The binder, an antibody Fv, covers a mostly helical surface of a TusA-related sulfurtransferase from Bacillota. Prolines, tyrosines and isoleucines form a nonpolar patch there, bordered by glutamates and aspartates.

Target sequence: MNQNIKIARTLDLQGEACPYPPIYTIEELNDMEPGEVLEVIVDHPPSLTNVPEEVVRNGHTVLGEPVRNGAVFHLYFQVAEK

Starting design: VH: QVQLVQSGAEVKKPGASVKVSCKASGFTNRYYAIHWVRQAPGQRLEWMGWIIPYYGFIIYDAKFQGRVTITRDTSASTAYMELSSLRSEDTAVYYCARGSVRKGMFDVWGQGTLVTVSS VL: DIVMTQSPDSLAVSLGERATINCKSSQSVFSRRNGKNQLAWYQQKPGQPPKLLIYWSSKRESGVPDRFSGSGSGTDFTLTISSLQAEDVAVYYCKQDNSRVTFGGGTKVEIK

Predicted complex (target, then binder):
């Protein structure tokens, strides 16, 4: 369900493959404030599974479903309370 | 306290191998990278390669490809660097350092391991 | 295989004066991924491992005194010590990690 989500940061990971997308995402989230939303852009199909899994493993929240734009997907994550 | 503690100094003969250990402690992030950097007496710092221990992902510098082997033991939070076919010019202090993949900074360094190669 | 060239090789500066160290890369160290220059500065004193001062060309690491600052863009970068202190006598290295990792040759800073 699309909602008015305020994006604090956008991380463009087009062209990146394992193991980089999850690592970059977690490092970015760890540098953000609780409640802030990170948008992550990926174009490597395994990232659609691997990135959200690592985000959840690190206690952050996955917001909604991936949003497709052509060959590119947008993922949304919310920083957990510390 | 975040630390990298390396194994002790070594004296080796030409043609031998050396394996230096680097034990990590106090880390909360499992996705850290461990870099290996050496410094011959009076010389610049020289990057040898890195590993992300959690993934077992390794990259070597082209200069060392074929002579260096980087490994890890995740149960012991320890990375290893083995350099084979030693020569006198391999005499150096060998460092391990933690790096952030995103920031590219080496914020925690081991104390260094002196390896002396002499006949 | 980005080559990092530092200048000067050594520098003598009076206490309280400005020290300026230059670092030039053979190609861009800018990362499109995060919009940052992947360029860091390290301080090394005899018998010690290097200590991180600056990353992303201009971001001061926590606990590093304000007198240390980094600047530059593209391929030309500068470390400035605005008021040299006795404890700043060391060798300074720049490092890029945009393509593998390479260090500059170092700049030895001494008191004049």
């Amino acid at each position: 369900m699309n909602q008015n989500i305020k994006i604090a940061r956008t991380l463009d990971l087009q062209g990146e493959a394992c193991p980089y997308p999850p690592i970059y995402t977690i490092e970015e989230l760890n540098d953000m404030e609780p409640g802030e939303v990170l948008e992550v852009i990926v174009d490597h199909p395994p990232s659609l599974t691997n990135v959200p899994e690592e985000v959840v493993r690190n206690g952050h929240t996955v917001l909604g479903e991936p949003v497709r734009n052509g060959a590119v997907f947008h993922l949304y994550f919310q920083v957990a309370e510390k | 306290q975040v630390q990298l503690v390396q194994s002790g100094a070594e004296v080796k003969k030409p043609g031998a191998s050396v394996k230096v250990s680097c034990k990590a402690s106090g880390f909360t992030n499992r996705y850290y990278a461990i870099h290996w950097v050496r410094q011959a007496p009076g010389q610049r710092l020289e990057w040898m390669g890195w590993i992300i221990p959690y993934y077992g992902f390794i990259i070597y510098d082209a200069k060392f490809q074929g002579r260096v082997t980087i490994t890890r033991d995740t149960s012991a939070s320890t990375a290893y660097m083995e350099l084979s076919s030693l020569r006198s010019e391999d005499t150096a202090v060998y460092y391990c350092a933690r790096g952030s993949v995103r920031k590219g900074m080496f914020d925690v360094w081991g104390q260094g391991t002196l390896v002396t190669v002499s006949s | 295989d980005i080559v990092m060239t530092q200048s000067p090789d050594s520098l003598a500066v009076s206490l309280g004066e400005r020290a300026t160290i230059n670092c030039k890369s053979s190609q861009s160290v800018f990362s499109r991924r995060n919009g940052k220059n992947q360029l860091a500065w390290y301080q090394q004193k005899p018998g010690q491992p290097p200590k991180l001062l600056i990353y992303w060309s201009s971001k001061r690491e926590s606990g590093v005194p304000d007198r240390f600052s980094g600047s530059g863009s593209g391929t030309d970068f500068t470390l400035t010590i605005s008021s040299l202190q006795a404890e700043d006598v060391a060798v300074y290295y720049c490092k890029q990690d945009n393509s593998r990792v390479t260090f500059g040759g170092g700049t030895k800073v001494e008191i004049k």

Residues are numbered sequentially along each chain, not by an antibody scheme. H: and L: mark the binder's heavy and light chains, and target residues have no prefix. Each step edits the current lead, the best design so far. All structures and outcomes here come from computation, not from experiment.

Step 1 is H:R30→L/H:F57→L/H:K103→A/L:R33→L. In the starting design, H:R30 lies near the like-charged R57, H:F57 rests on P19 and Y20, and H:K103 forms a salt bridge with D31. L:R33 lies against L13 and Y24, pairs with E16 and hydrogen-bonds to Y24. Under these edits, the interface is predicted to become far weaker. No reliable bound arrangement emerges. Removing positive partners for an acidic surface is a plausible cause, though no edit can be singled out.

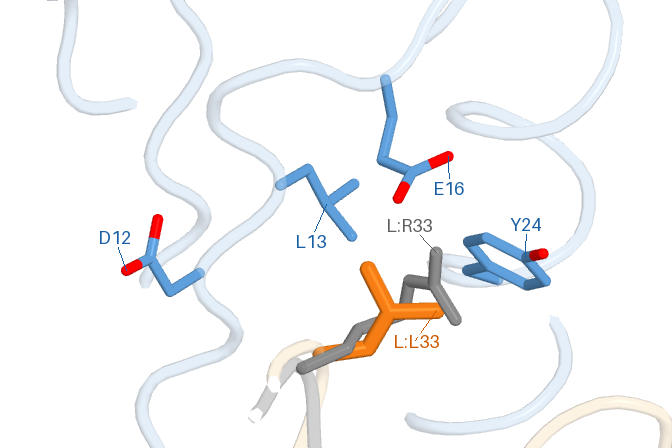
L:R33→L is shown with D12, L13, E16 and Y24, with the old side chain gray, the new one orange and target residues blue. Each close-up shows one of several predicted models, with close polar atoms joined by dashes; the text follows the consensus of the predictions, so the two can differ.

Step 2, H:Y55→D, replaces a ring in the second heavy-chain loop that lies against P19 and I23. Against the current lead, the predicted advantage in binding goes to the variant, which is carried forward. The aspartate only grazes P19, and H:F57 leaves Y20, but H:Y54 settles onto P19 and P22 while H:R30 pairs with E54. The gain probably comes from neighbors repositioning once the bulky ring is gone.

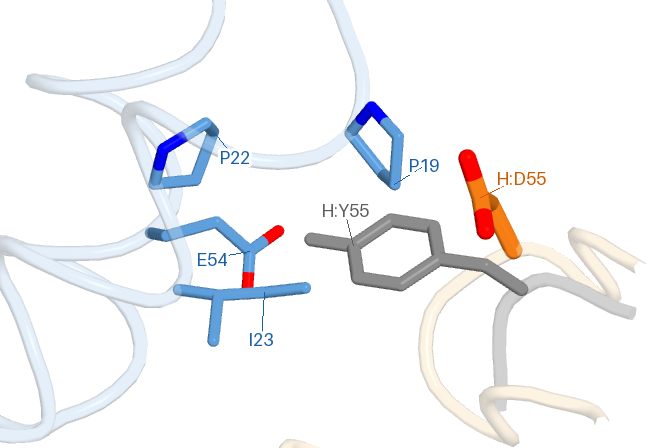
H:Y55→D is shown with P19, P22, I23 and E54.

Step 3 is H:Y31→F/H:S100→R/H:R102→N/L:R33→I. H:Y31 covers I23 and I26 and hydrogen-bonds to E54 and N58, while H:S100 hydrogen-bonds to E27. H:R102 forms salt bridges with E28 and D31, as L:R33 does with E16. Following these edits, modelled binding is reduced. H:F31 and L:I33 keep much of the packing, H:R100 merely brushes E27, and H:N102 hydrogen-bonds to E28 and the Y24 backbone. The new bonds may not repay the lost salt bridges.

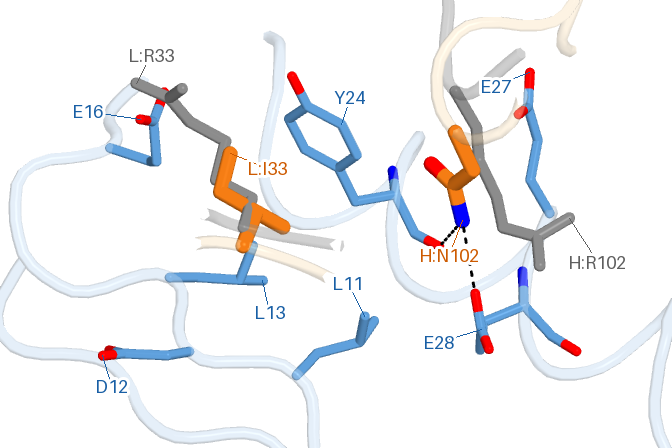
H:R102→N and L:R33→I are shown with target residues including L13, E16, Y24, E27 and E28.

Step 4, H:N29→S, changes a residue in the first heavy-chain loop that has no lasting contact with the target. The predicted affinity roughly equals that of the current lead, so the edit is not kept. Serine also stays clear of the target, which likely explains the tie, although H:W50 loses touch with Y20.

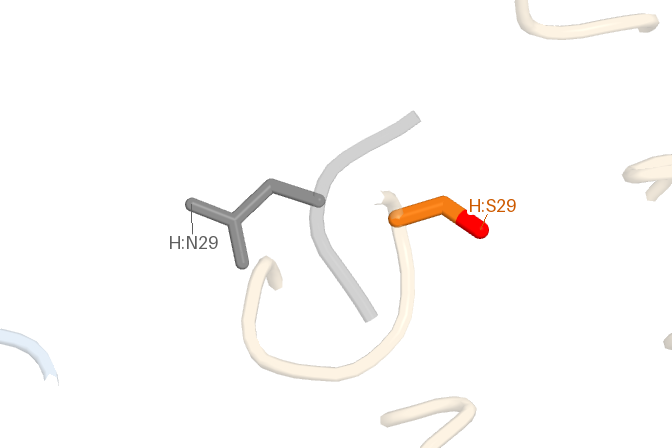
H:N29→S is shown with no target residue close enough to draw.

Step 5 is H:R30→N/H:A33→I/H:V101→L/L:S99→R. H:R30 pairs with E54 but also lies against R57. H:V101, in the third heavy-chain loop, sits on Y20, I23 and Y24, its backbone bonded to E27. The other two have no stable contacts. The computed result suggests that this variant binds more strongly, and it becomes the current lead.

H:L101 keeps the valine's contacts, H:I33 lightly touches I23 and E27, and neither H:N30 nor L:R99 engages steadily. H:W50 reaches I23 and H:Y54 reaches R57, while H:Y31 loses its hydrogen bonds. Fuller nonpolar packing and less repulsion from R57 could both contribute.

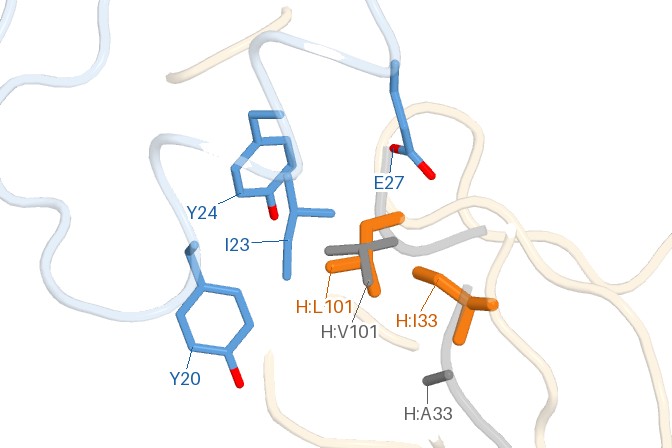
H:V101→L and H:A33→I are shown with Y20, I23, Y24 and E27.

Step 6, H:Y31→D, replaces the ring that rests on I23, I26 and E54. The predicted change in binding is a large decrease, and the variant cannot be placed with confidence. Aspartate presumably leaves the isoleucines uncovered while bringing a negative charge near E54.

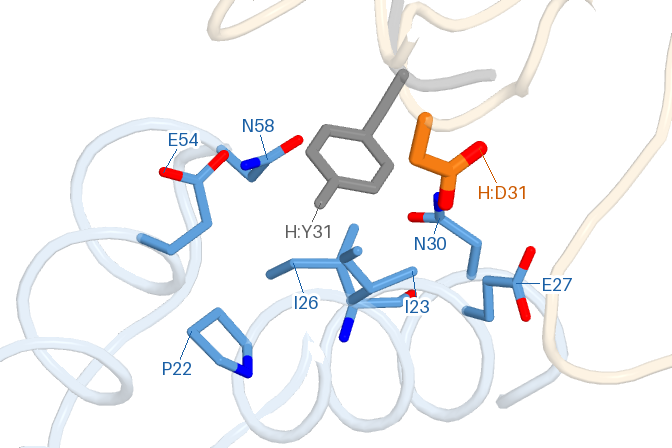
H:Y31→D is laid onto the earlier design's pose, with neighbors including I23, I26, E54 and N58.

Step 7 is H:Y31→F/H:G99→A/H:L101→H/H:R102→Y. H:Y31 and H:L101 cover the patch around I23, H:G99 skims E27, and H:R102 pairs with E28 and D31. With these edits, the interface is expected to be far weaker. The new contacts are too uncertain to read, but a more polar ring on the nonpolar patch and the loss of arginine's charge are both reasonable suspects.

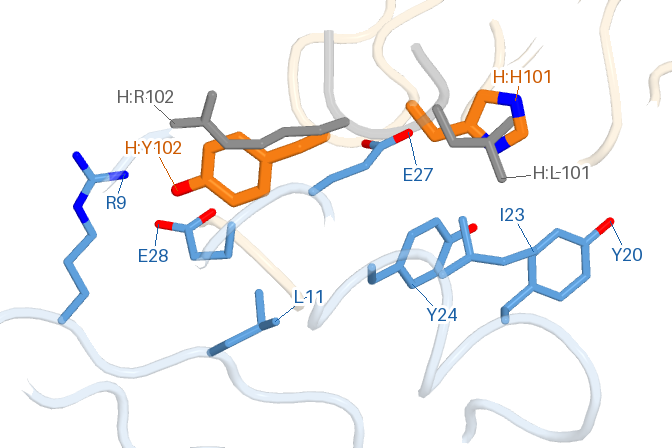
H:R102→Y and H:L101→H are shown with target residues including Y20, I23, Y24, E27 and E28.

Step 8 is H:N29→T/H:W50→L/H:I52→M/H:G99→N. H:W50 and H:I52 both lean on I23, while H:N29 just reaches N30 and H:G99 just reaches E27. In predicted binding, the current lead has a large advantage. The variant finds no dependable fit, perhaps because leucine cannot replace tryptophan's broad face, or because asparagine needs room that glycine does not.

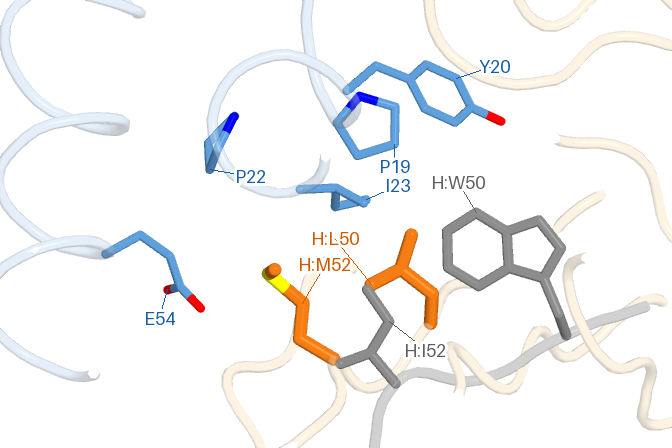
H:I52→M and H:W50→L are shown with P19, Y20, P22, I23 and E54.

Step 9 makes H:Y31→F alone, removing the hydroxyl from the ring that contacts I23, I26 and E54. After this edit, computed binding is essentially unaltered, and the tyrosine stays. Phenylalanine still covers both isoleucines and touches N58, while L:R33 picks up L11. Read alongside the aspartate of step 6, this suggests that the ring matters more than its hydroxyl.

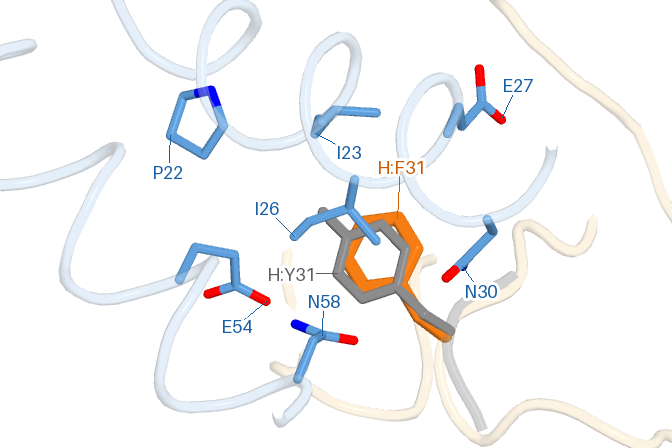
H:Y31→F is shown with target residues including I23, I26, E54 and N58.

Step 10, H:G99→F, adds a large side chain where glycine makes glancing contact with E27. The predicted affinity trails that of the current lead by a wide margin. There is no trustworthy complex to inspect, but the ring may crowd the interface or distort a loop shape that depends on glycine's flexibility.

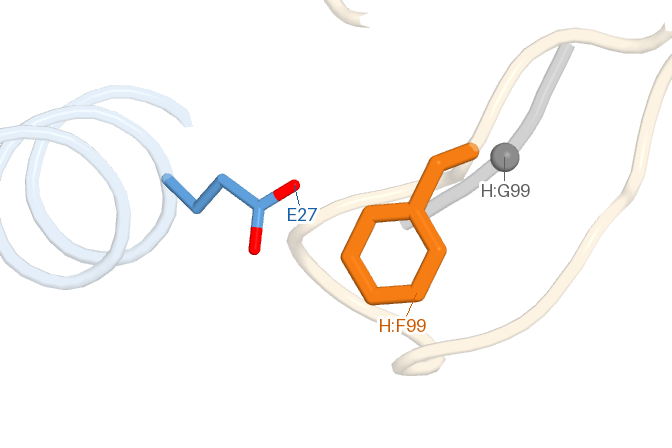
H:G99→F is laid onto the earlier design's pose beside E27.

Step 11 is H:F57→E/H:S100→N/L:R32→D/L:N37→D. H:F57 rests on P19, H:S100 brushes E27, and L:N37 has no regular partner. L:R32 pairs with D12 and hydrogen-bonds to the Q14 backbone. It seems from the prediction that this variant binds far less strongly than the current lead. Its placement is unresolved, but the added carboxylates are likely repelled by an already acidic surface.

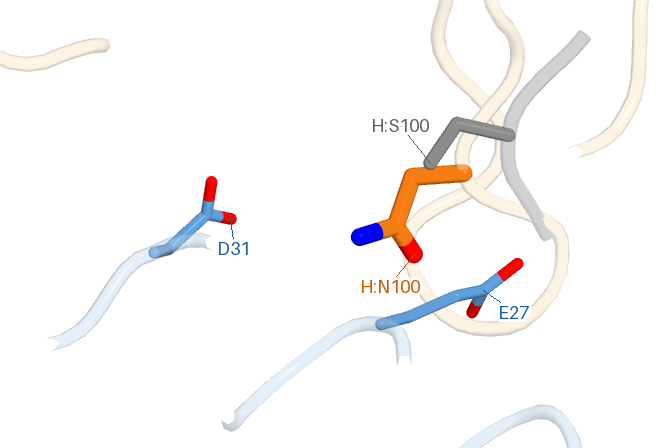
H:S100→N is shown with E27 and D31.

Step 12 is H:I52→K/H:D55→G/H:S100→G/L:R33→K. H:I52 contacts I23, H:D55 sits near the like-charged E54, and H:S100 grazes E27. L:R33 engages L13, E16 and Y24. The computed change in binding is a steep drop, with no convincing bound structure. A charge beside I23 could be costly, and the new glycines could loosen their loops, but these effects cannot be separated.

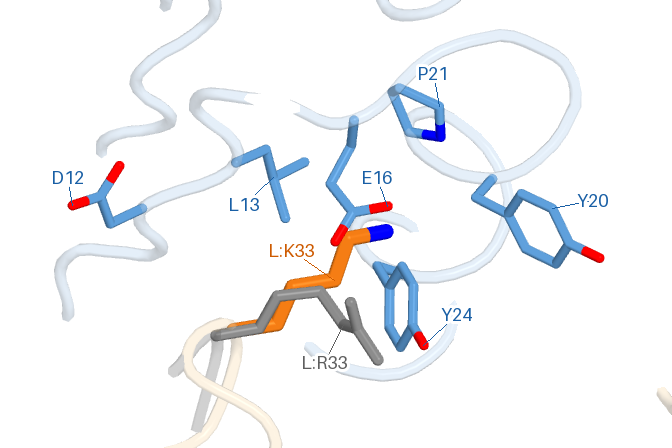
L:R33→K is laid onto the earlier design's pose, with neighbors including L13, E16 and Y24.

Step 13, H:F57→K, exchanges the ring on P19 for a flexible, positive side chain. Under this edit, the modelled interface is neither appreciably stronger nor weaker, so phenylalanine is retained. Lysine lies along P19 and I23 and forms a salt bridge with E54. That pairing may only offset the loss of the ring and the cost of drawing a charge out of water.

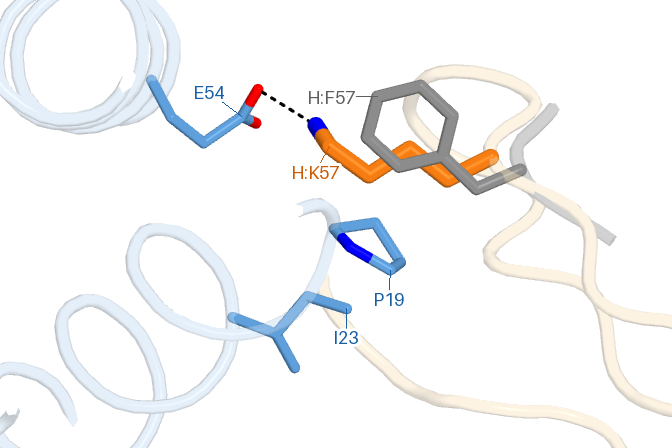
H:F57→K is shown with P19, I23 and E54.

Step 14, H:I52→A, shortens a side chain that presses on I23. Compared with the current lead, the variant has the predicted advantage in binding and takes its place. Alanine hardly reaches I23, but H:W50 regains Y20, and H:Y31 again touches N58 and hydrogen-bonds to E54. H:D55 is no longer close to E54, and H:Y54 leaves R57. A small nonpolar residue here probably lets the surrounding rings seat better.

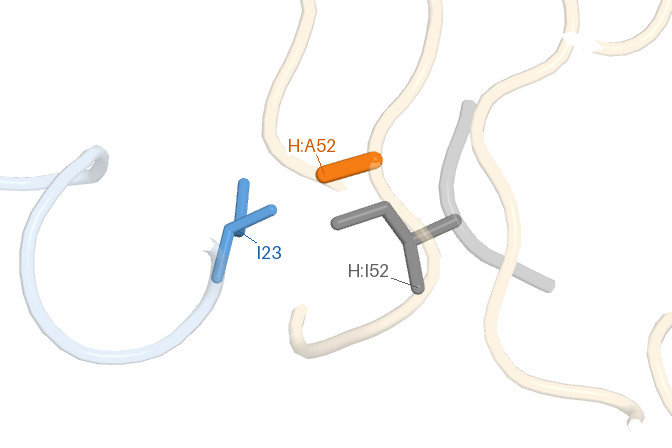
H:I52→A is shown beside I23.

Step 15 is H:R102→A/L:R32→F/L:R33→K/L:R99→M. Each of these arginines is paired with an acid: H:R102 with E28 and D31, L:R32 with D12, and L:R33 with E16. L:R99 now also pairs with E16 and rests on Y20. Following these edits, predicted binding is greatly reduced. Of the replacements, only L:K33 keeps a salt bridge, and it lacks arginine's hydrogen bond to Y24. H:A102 touches Y24 and retains the backbone bond to E27, L:M99 stays on Y20, and L:F32 has no firm contact. The combined loss of charge pairing is the likeliest cause.

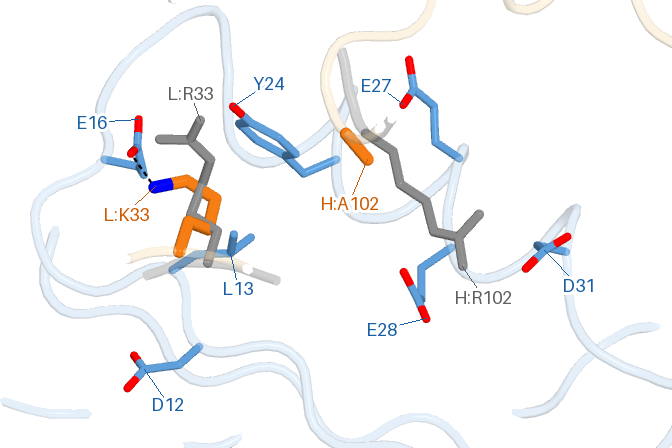
L:R33→K and H:R102→A are shown with target residues including E16, Y24, E27, E28 and D31.

The best design overall comes from step 14 and carries H:R30→N/H:A33→I/H:I52→A/H:Y55→D/H:V101→L/L:S99→R. It is predicted to bind far better than the starting design, with moderate confidence in its modelled interface.

Final design: VH: QVQLVQSGAEVKKPGASVKVSCKASGFTNNYYIIHWVRQAPGQRLEWMGWIAPYDGFIIYDAKFQGRVTITRDTSASTAYMELSSLRSEDTAVYYCARGSLRKGMFDVWGQGTLVTVSS VL: DIVMTQSPDSLAVSLGERATINCKSSQSVFSRRNGKNQLAWYQQKPGQPPKLLIYWSSKRESGVPDRFSGSGSGTDFTLTISSLQAEDVAVYYCKQDNRRVTFGGGTKVEIK

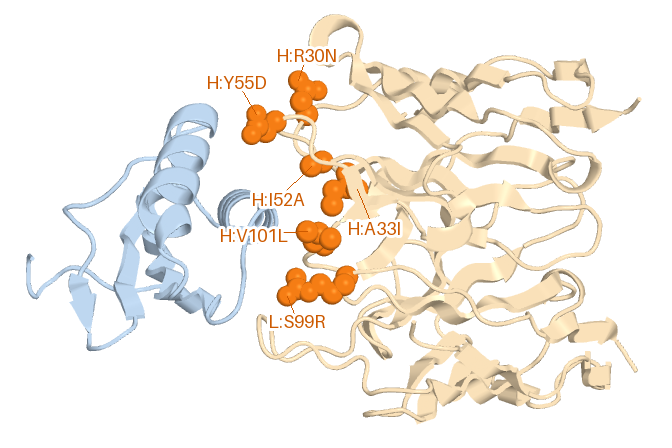
The whole final complex is shown with the target pale blue, the binder pale orange and side chains that differ from the start as orange spheres.

For this target, the predictions favor a nonpolar center flanked by positive charge. The center calls for an aromatic ring at H:31, tyrosine or phenylalanine, over I23 and I26. H:W50 and H:Y54 cover the stretch from P19 to I23, and an aliphatic side chain at H:101 fits against Y20, I23 and Y24. H:57 accepts phenylalanine or lysine on P19. E27 takes hydrogen bonds from H:S100 and the backbone of H:101 and H:102. Along the acidic border, the favored design has arginines at H:102 for E28 and D31, at L:32 for D12, and at L:33 and L:99 for E16, though their importance is inferred only from combined edits.

The predictions also favor smaller side chains at H:52 and H:55, apparently because they give neighboring rings room. They argue against aspartate at H:31, a bulky replacement for H:G99, and combinations that strip positive charge from the border or add acids facing it.